Scientist: A tryptophan sits right beside the pair of active-site cysteines in this target, a thioredoxin from an unclassified Coraliomargarita. The binder is a nanobody, numbered sequentially rather than by an antibody scheme.

Target: MKNIHHIQSASELDTIIQHSTQPVVVDYWAPWCGPCKALNPILESAADELGDEAIIAKVNIDEHPQLARKNDVGSIPTLFYFNKGRIRHRSTGITDRSGIVTRVRSYATASEPQAV

Starting nanobody: QVQLVESGGGLVQAGGSLRLSCAASGRSLIYATMGWFRQAPGKERESVAAIVWSDGTTHYADSVKGRFTISRDNSKNTVYLQMNSLKPEDTAVYYCAAAIMETAGSPYMRFYWGQGTQVTVSS

Structure prediction before any mutation:
Amino acid sequence: MKNIHHIQSASELDTIIQHSTQPVVVDYWAPWCGPCKALNPILESAADELGDEAIIAKVNIDEHPQLARKNDVGSIPTLFYFNKGRIRHRSTGITDRSGIVTRVRSYATASEPQAV
Amino acid sequence: QVQLVESGGGLVQAGGSLRLSCAASGRSLIYATMGWFRQAPGKERESVAAIVWSDGTTHYADSVKGRFTISRDNSKNTVYLQMNSLKPEDTAVYYCAAAIMETAGSPYMRFYWGQGTQVTVSS
């Protein structure tokens, strides 16, 4: 089961970012964007590997252009990596599955509260 | 490096029509999607219509379907927005936009915006 959310509102996105206990990856995309379509299966593969380790939120910029503008999204696809409500990284363009997974896992441990 | 110049805005009575034009220069549009966004006073910018340059595929906001038509002229690097049955609610600054890949296989598309053209629909 993939943990992928198609965002319907700015408040939904904010709730996911602020209240999730795991990292959140936000993908800004559009249906007419070729590189975005190429990223989609890569993102799905990363979501399959990560399972409950992360939440993926997809923001269609045709439906939410003001969200994209507020976050200074000048190119698509653009990925934002959040952990515990804080931005850790952003990247533009297609990236591979292992890059996404490694970043999510790295940011999940960057502010870890305790060792095992 | 990409310039987008809008024209065709103005004042029109409700029920009337206007045709917006947006001429692009500075780059090939073969890997582009072009379109229109609008922003009414006190409101956030919203998408209106888009056209994929290579195959002519179009997309429309629900609020304009059946009234607005986007088209392109390949020889002039120009996109048009034909706006019919205009309503006061269509009053806004209309911005031409382009999302462009530099080459085939580019990992992203970059956005470019025009300066905007005012459309005012009076009742």

Colleague: That tryptophan is the target's W32. Every structure here is modelled, and every effect on binding is predicted from those models rather than measured. The nanobody's CDR3 runs along the target's G74 to I76 and T92 to I94 segments, while its framework meets D62 and the helix bearing P65, Q66 and R69.

Scientist: The mutations are all in the nanobody. What does T33P do in CDR1, where the threonine rests against the target's W32?

Colleague: It is expected to reduce affinity. No reliable binding pose emerges, so contacts can't tell us why.

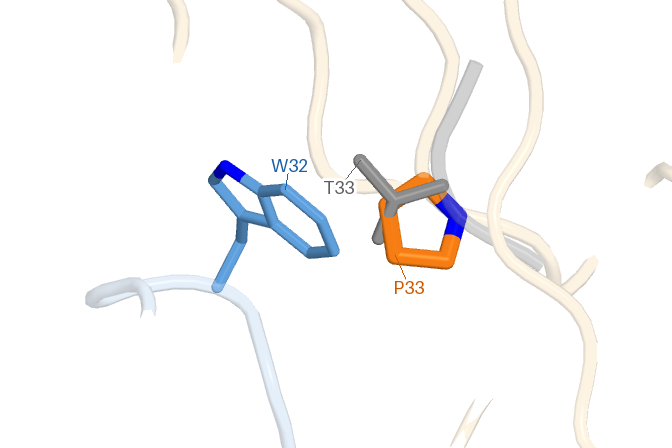
T33P beside the target's W32, with the old side chain in gray, the new one in orange and target residues in blue. These views use one predicted model apiece and draw its polar contacts as dashes; the text follows the consensus of the predictions, so the two can differ.

Scientist: And S106N in CDR3? The serine only grazes the target's P35.

Colleague: That is expected to enhance affinity, and it becomes the baseline. N106 lies against the target's G93 and I94 and hydrogen-bonds to the I94 backbone. The longer amide probably reaches a partner that serine cannot.

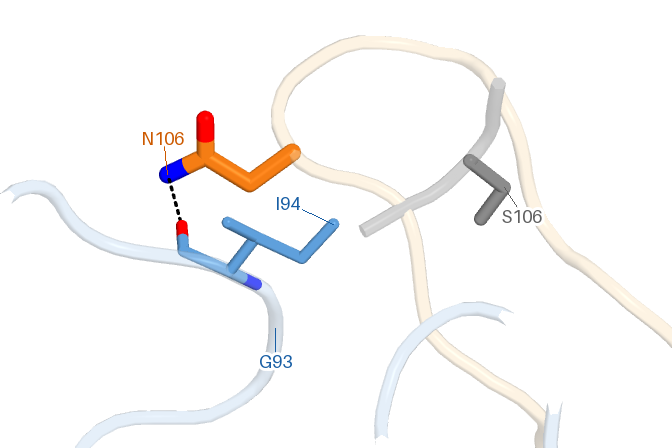
S106N near the target's G93 and I94, with the old binder laid onto the new pose.

Scientist: What about Y108L+M109F+F111M? Y108 contacts the target's S75 and T92, M109 its W32, C33 and P35, and F111 its W32, I61, G74 and I76.

Colleague: Expect sharply reduced affinity, with no dependable pose. The backbones of M109 and F111 normally hydrogen-bond to the target's I76 and G74. Reshaping the side chains may upset that pairing, though no single mutation can be blamed.

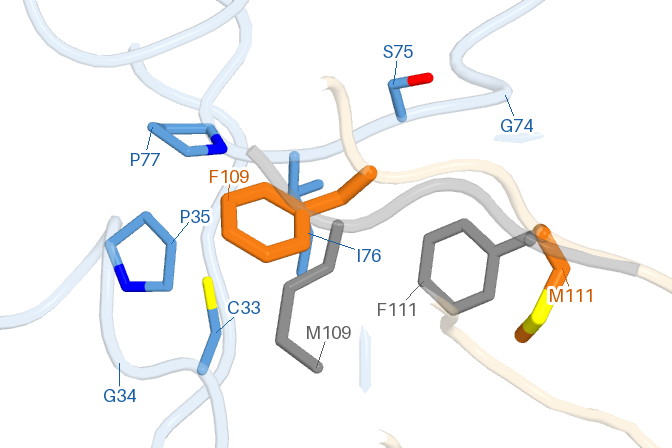
M109F and F111M on the earlier design's pose, near the target's C33 to P35 and G74 to P77.

Scientist: Take T33V+Y108I+R110F. T33 meets W32, Y108 meets S75 and T92, and R110 just brushes the target's G74 and S75.

Colleague: This mutant is expected to reduce affinity. V33 and I108 keep those contacts, with I108 adding G93, and F110 leans on S75. However, hydrogen bonds from the nanobody's S47 and P107 to the target's D62 and I94 backbones disappear, which may outweigh the added packing.

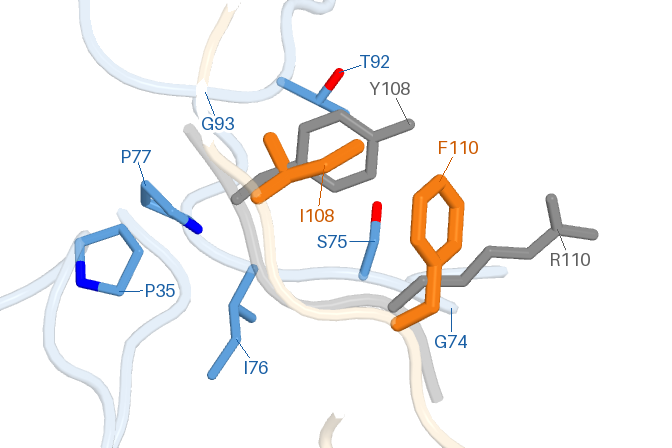
Y108I and R110F near the target's G74 to P77, T92 and G93.

Scientist: How does M101H+N106D+F111I fare? M101 touches the target's P35, N106 bonds to I94, and F111 sits by I61 and I76.

Colleague: A large reduction in affinity is expected, and the model can't place it convincingly. Aspartate lacks asparagine's hydrogen-bond donor, one possible cause among the three changes.

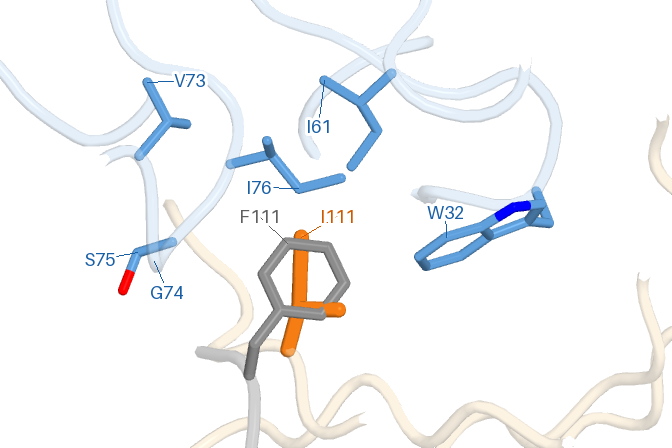
F111I among the target's W32, I61 and V73 to I76.

Scientist: Consider T33S+P107F+Y108L. T33 is against W32, P107 against P35 and I94, and Y108 against S75 and T92.

Colleague: Affinity is expected to be greatly reduced, again without a trustworthy pose. Phenylalanine might crowd the backbone bond from position 107 to I94, but that is conjecture.

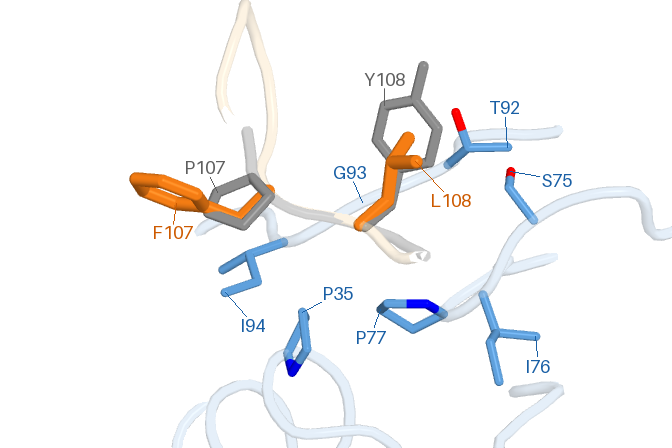
Y108L and P107F near the target's P35, S75, T92 and I94.

Scientist: And Y108S alone, replacing the ring that lies on S75 and T92?

Colleague: It is expected to enhance affinity, so the baseline now carries S108 as well as N106. The serine only skims the target around S75 and T92. A ring seems unnecessary here, although the contacts don't explain the gain.

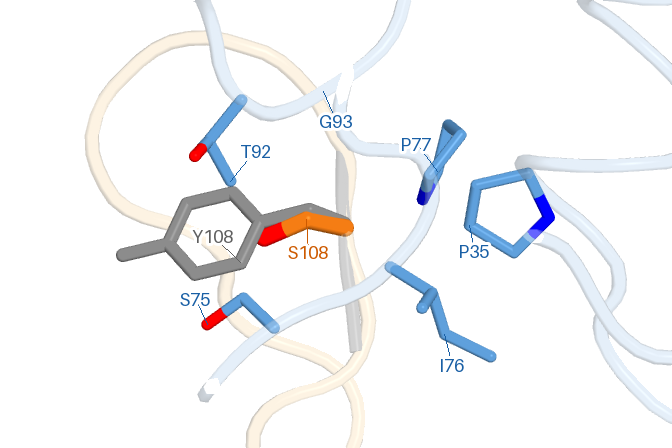
Y108S near the target's P35, S75 to P77, T92 and G93.

Scientist: What happens with T33S by itself, at the W32 contact?

Colleague: That is expected to reduce affinity substantially. S33 hardly reaches W32, and the nanobody's S47 loses its bond to D62, although F111 gains contact with G74 and S75. Threonine's methyl group probably supplies useful nonpolar surface against the tryptophan.

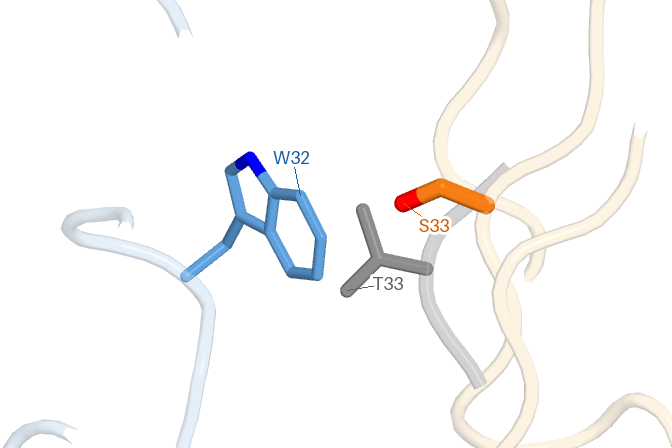
T33S beside the target's W32.

Scientist: Then H59D+M109G+F111L? H59 in CDR2, M109 and F111 all touch W32, with M109 also on C33 and P35, and F111 on I61 and I76.

Colleague: Strongly reduced affinity is expected, and no credible pose forms. Glycine removes the whole side chain covering the active site, a plausible cost, but its effect isn't isolated.

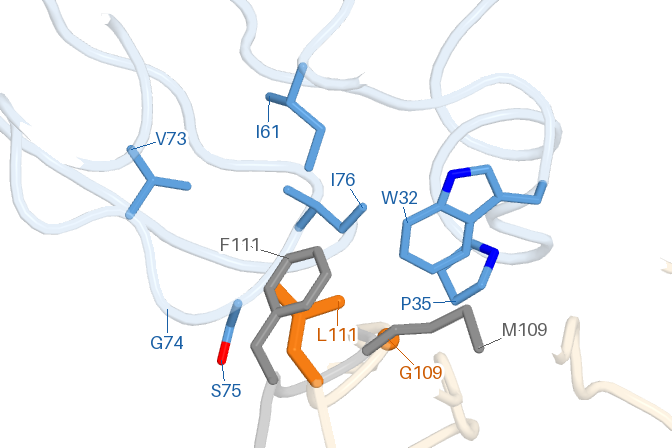
M109G and F111L near the target's W32, P35, I61 and V73 to I76.

Scientist: How about A50L+P107V+F111L? A50 in CDR2 has no lasting contact, P107 meets P35 and I94, and F111 meets W32, I61 and I76.

Colleague: Together they are expected to enhance affinity, and all three join the baseline. L50 reaches W32, V107 preserves proline's contacts, and L111 fits against I61, G74 and I76, keeping the backbone bond to G74. N106 switches its hydrogen bond to the target's T92 backbone, while the framework loses the S47 bond and E44's contact with Q66. Better nonpolar fit may be responsible, but the credit can't be divided.

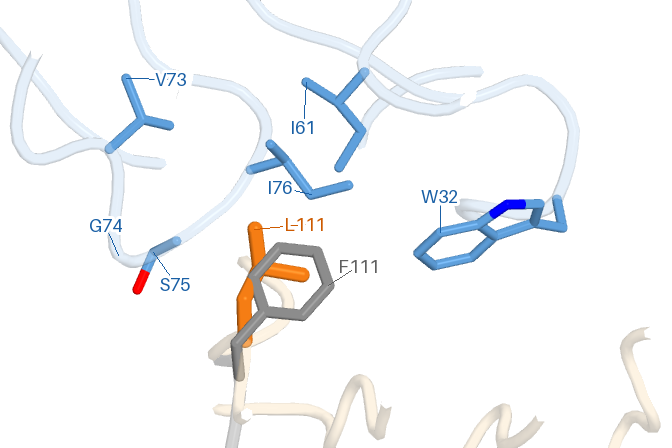
F111L among the target's W32, I61 and V73 to I76.

Scientist: Does L50V matter, given that the leucine lies against W32?

Colleague: Affinity is expected to stay about the same, so L50 remains. Valine still reaches W32, suggesting that either aliphatic side chain serves.

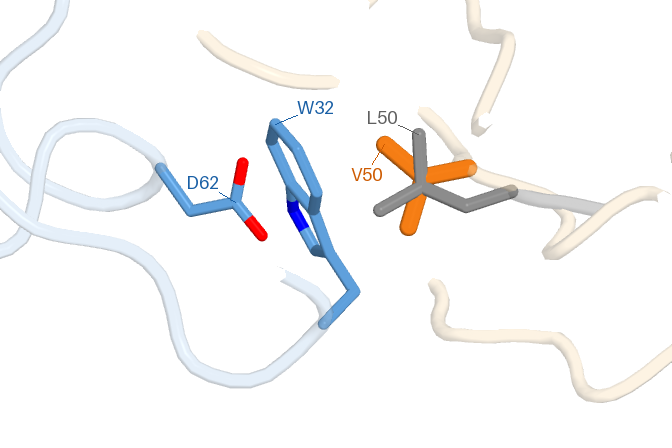
L50V near the target's W32 and D62.

Scientist: What of N106D+S108I+L111P? N106 bonds to T92, S108 makes only glancing contacts, and L111 pairs with G74.

Colleague: They are expected to reduce affinity severely, and the pose is unresolved. Proline has no backbone NH to donate and aspartate no side-chain donor, so either could disrupt hydrogen bonding to the target's backbone.

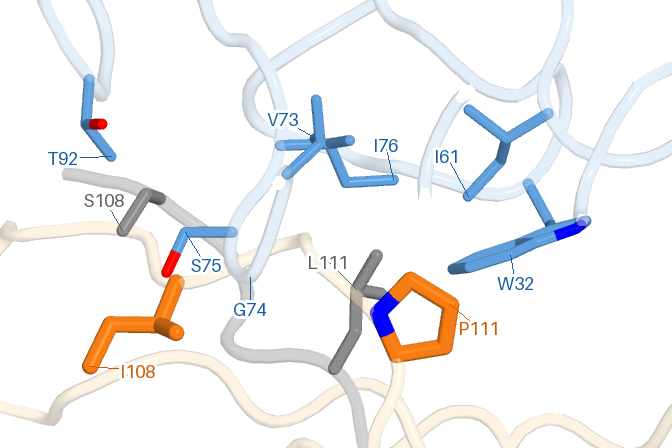
L111P and S108I on the earlier design's pose, near the target's W32, I61, V73 to I76 and T92.

Scientist: And L50I+N106Y+R110Q? L50 touches W32, N106 sits on G93 and I94 while bonding to T92, and R110 lightly meets G74 and S75.

Colleague: Reduced affinity is expected. I50 retains W32 and Q110 gains a hydrogen bond to the G74 backbone, but Y106 contacts only G93. Losing the asparagine's bond is a likely contributor.

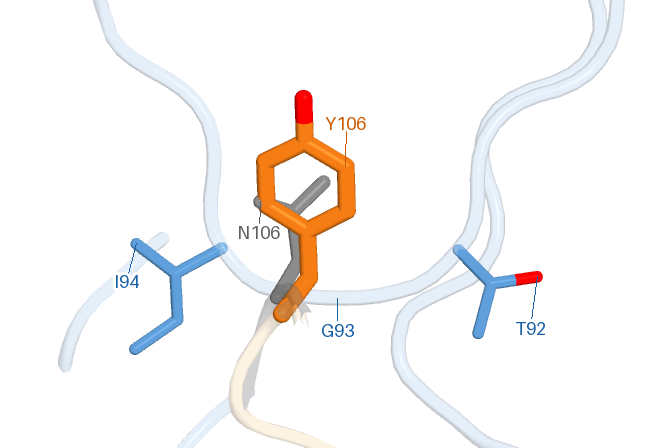
N106Y near the target's T92, G93 and I94.

Scientist: Suppose L111Q alone replaces the leucine lying against I61, G74 and I76.

Colleague: That is expected to reduce affinity markedly. Q111 contacts W32 and I61 and hydrogen-bonds to D62, but loses I76 and the backbone bond to G74. The polar side chain apparently favors a different partner over this nonpolar patch, and the new bond doesn't compensate.

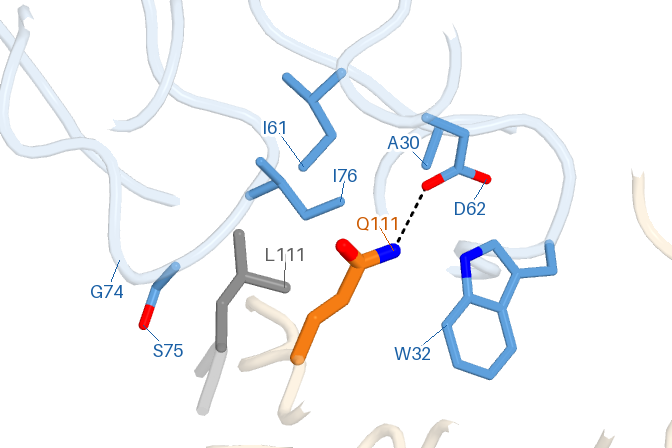
L111Q near the target's W32, I61, D62 and G74 to I76.

Scientist: What does T33P+W53Y+S54R do? T33 contacts W32, while W53 and S54 in CDR2 have no consistent contact.

Colleague: This combination is expected to enhance affinity and becomes the baseline. The nanobody's P33, Y53 and V52 all lie against W32, L50 shifts over to D62, and S47 regains its bond there. R54 makes no stable contact. Fuller enclosure of the tryptophan may explain the gain. Since T33P alone was unfavorable earlier, proline's effect seems to depend on its surroundings.

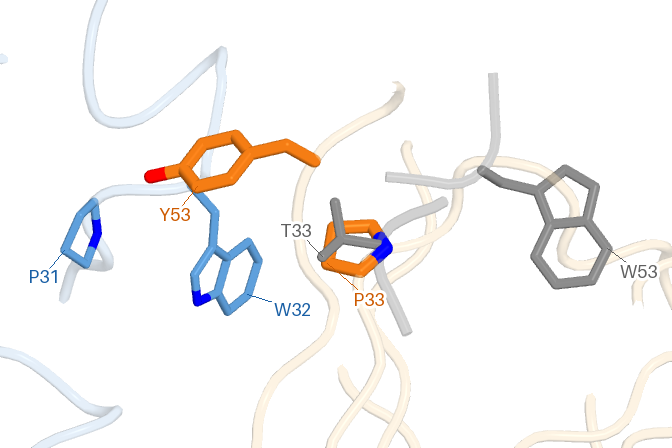
T33P and W53Y beside the target's P31 and W32.

Scientist: And S108F, where the serine only skims the surface around S75 and T92?

Colleague: No appreciable change in affinity is expected, and S108 stays. F108 rests on S75 and T92, and N106 adds a bond to the I94 backbone. A ring evidently fits, but extra contact doesn't necessarily help.

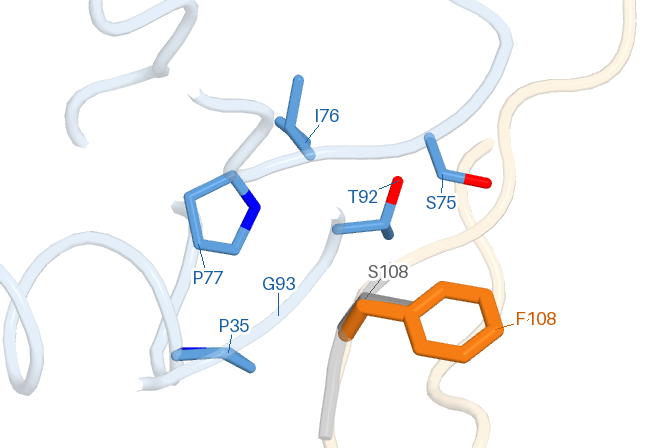
S108F near the target's P35, S75 to P77, T92 and G93.

Scientist: How about A99R+N106S+L111W? A99 touches W32, N106 bonds to T92, and L111 lies by I61, G74 and I76.

Colleague: Expect a steep reduction in affinity. The nanobody adopts a different pose, in which R99 still meets W32, S106 has only faint contacts and W111 has no persistent ones. The added bulk at 99 or 111 may not fit the original arrangement.

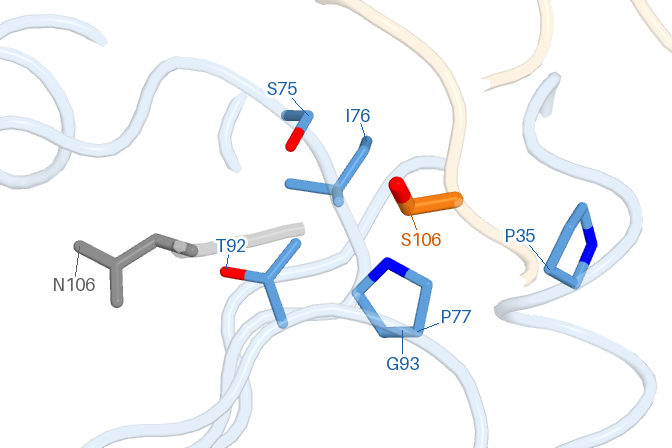
N106S near the target's P35, S75 to P77, T92 and G93, with the old binder laid onto the new pose.

Scientist: What about P33T+S108F+L111F? P33 sits against W32, S108 is barely engaged, and L111 contacts I61, G74 and I76.

Colleague: This is expected to reduce affinity considerably. T33 keeps W32, F108 meets S75 and T92, and F111 adds W32 and S75. Yet the nanobody's S47 and L50 let go of D62, and its F37 leaves P65. S108F alone was neutral, so the reversions at 33 and 111, or the combination, probably unsettle the fit.

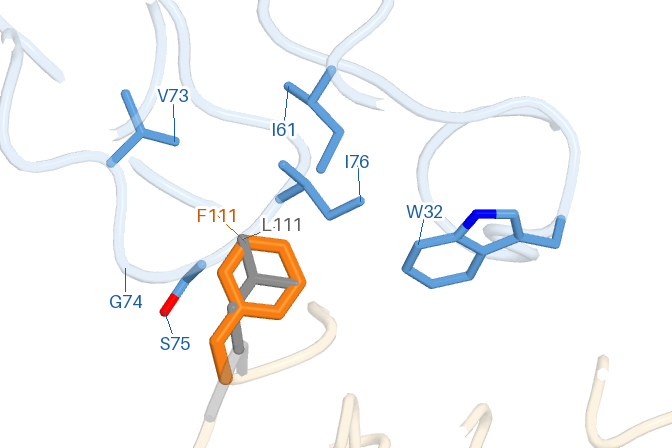
L111F among the target's W32, I61 and V73 to I76.

Scientist: Which design comes out best overall?

Colleague: The one carrying T33P+A50L+W53Y+S54R+S106N+P107V+Y108S+F111L. Its modelled interface is confident, and it is expected to have greatly enhanced affinity over the start.

Final nanobody: QVQLVESGGGLVQAGGSLRLSCAASGRSLIYAPMGWFRQAPGKERESVALIVYRDGTTHYADSVKGRFTISRDNSKNTVYLQMNSLKPEDTAVYYCAAAIMETAGNVSMRLYWGQGTQVTVSS

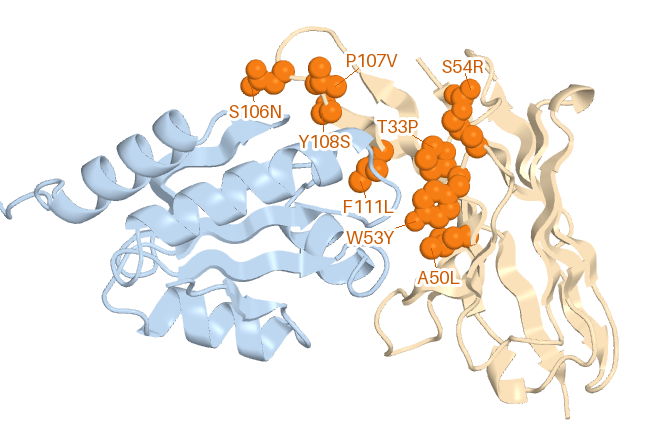
The final complex, with the target in pale blue, the binder in pale orange and side chains that differ from the start as orange spheres.

Scientist: So what does this target want from a binder?

Colleague: The predictions favor surrounding the target's W32 with nonpolar and aromatic side chains, here P33, V52, Y53, A99 and M109. They favor a CDR3 whose backbone at 107, 109 and 111 pairs with the target's I94, I76 and G74. Position 111 suits a medium hydrophobic residue such as leucine, and 106 an asparagine that can bond to the target's backbone. M101 and V107 cover P35, and M109, replaced only in unfavorable combinations, looks worth keeping. The framework adds support around D62 and P65, while position 108 accepts serine or phenylalanine.

The predictions argue against serine at 33 and glutamine at 111. Less certainly, because they appear only in combinations, they disfavor proline or tryptophan at 111 and aspartate or tyrosine at 106. Above all, they discourage trading the backbone pairing for extra side-chain contact.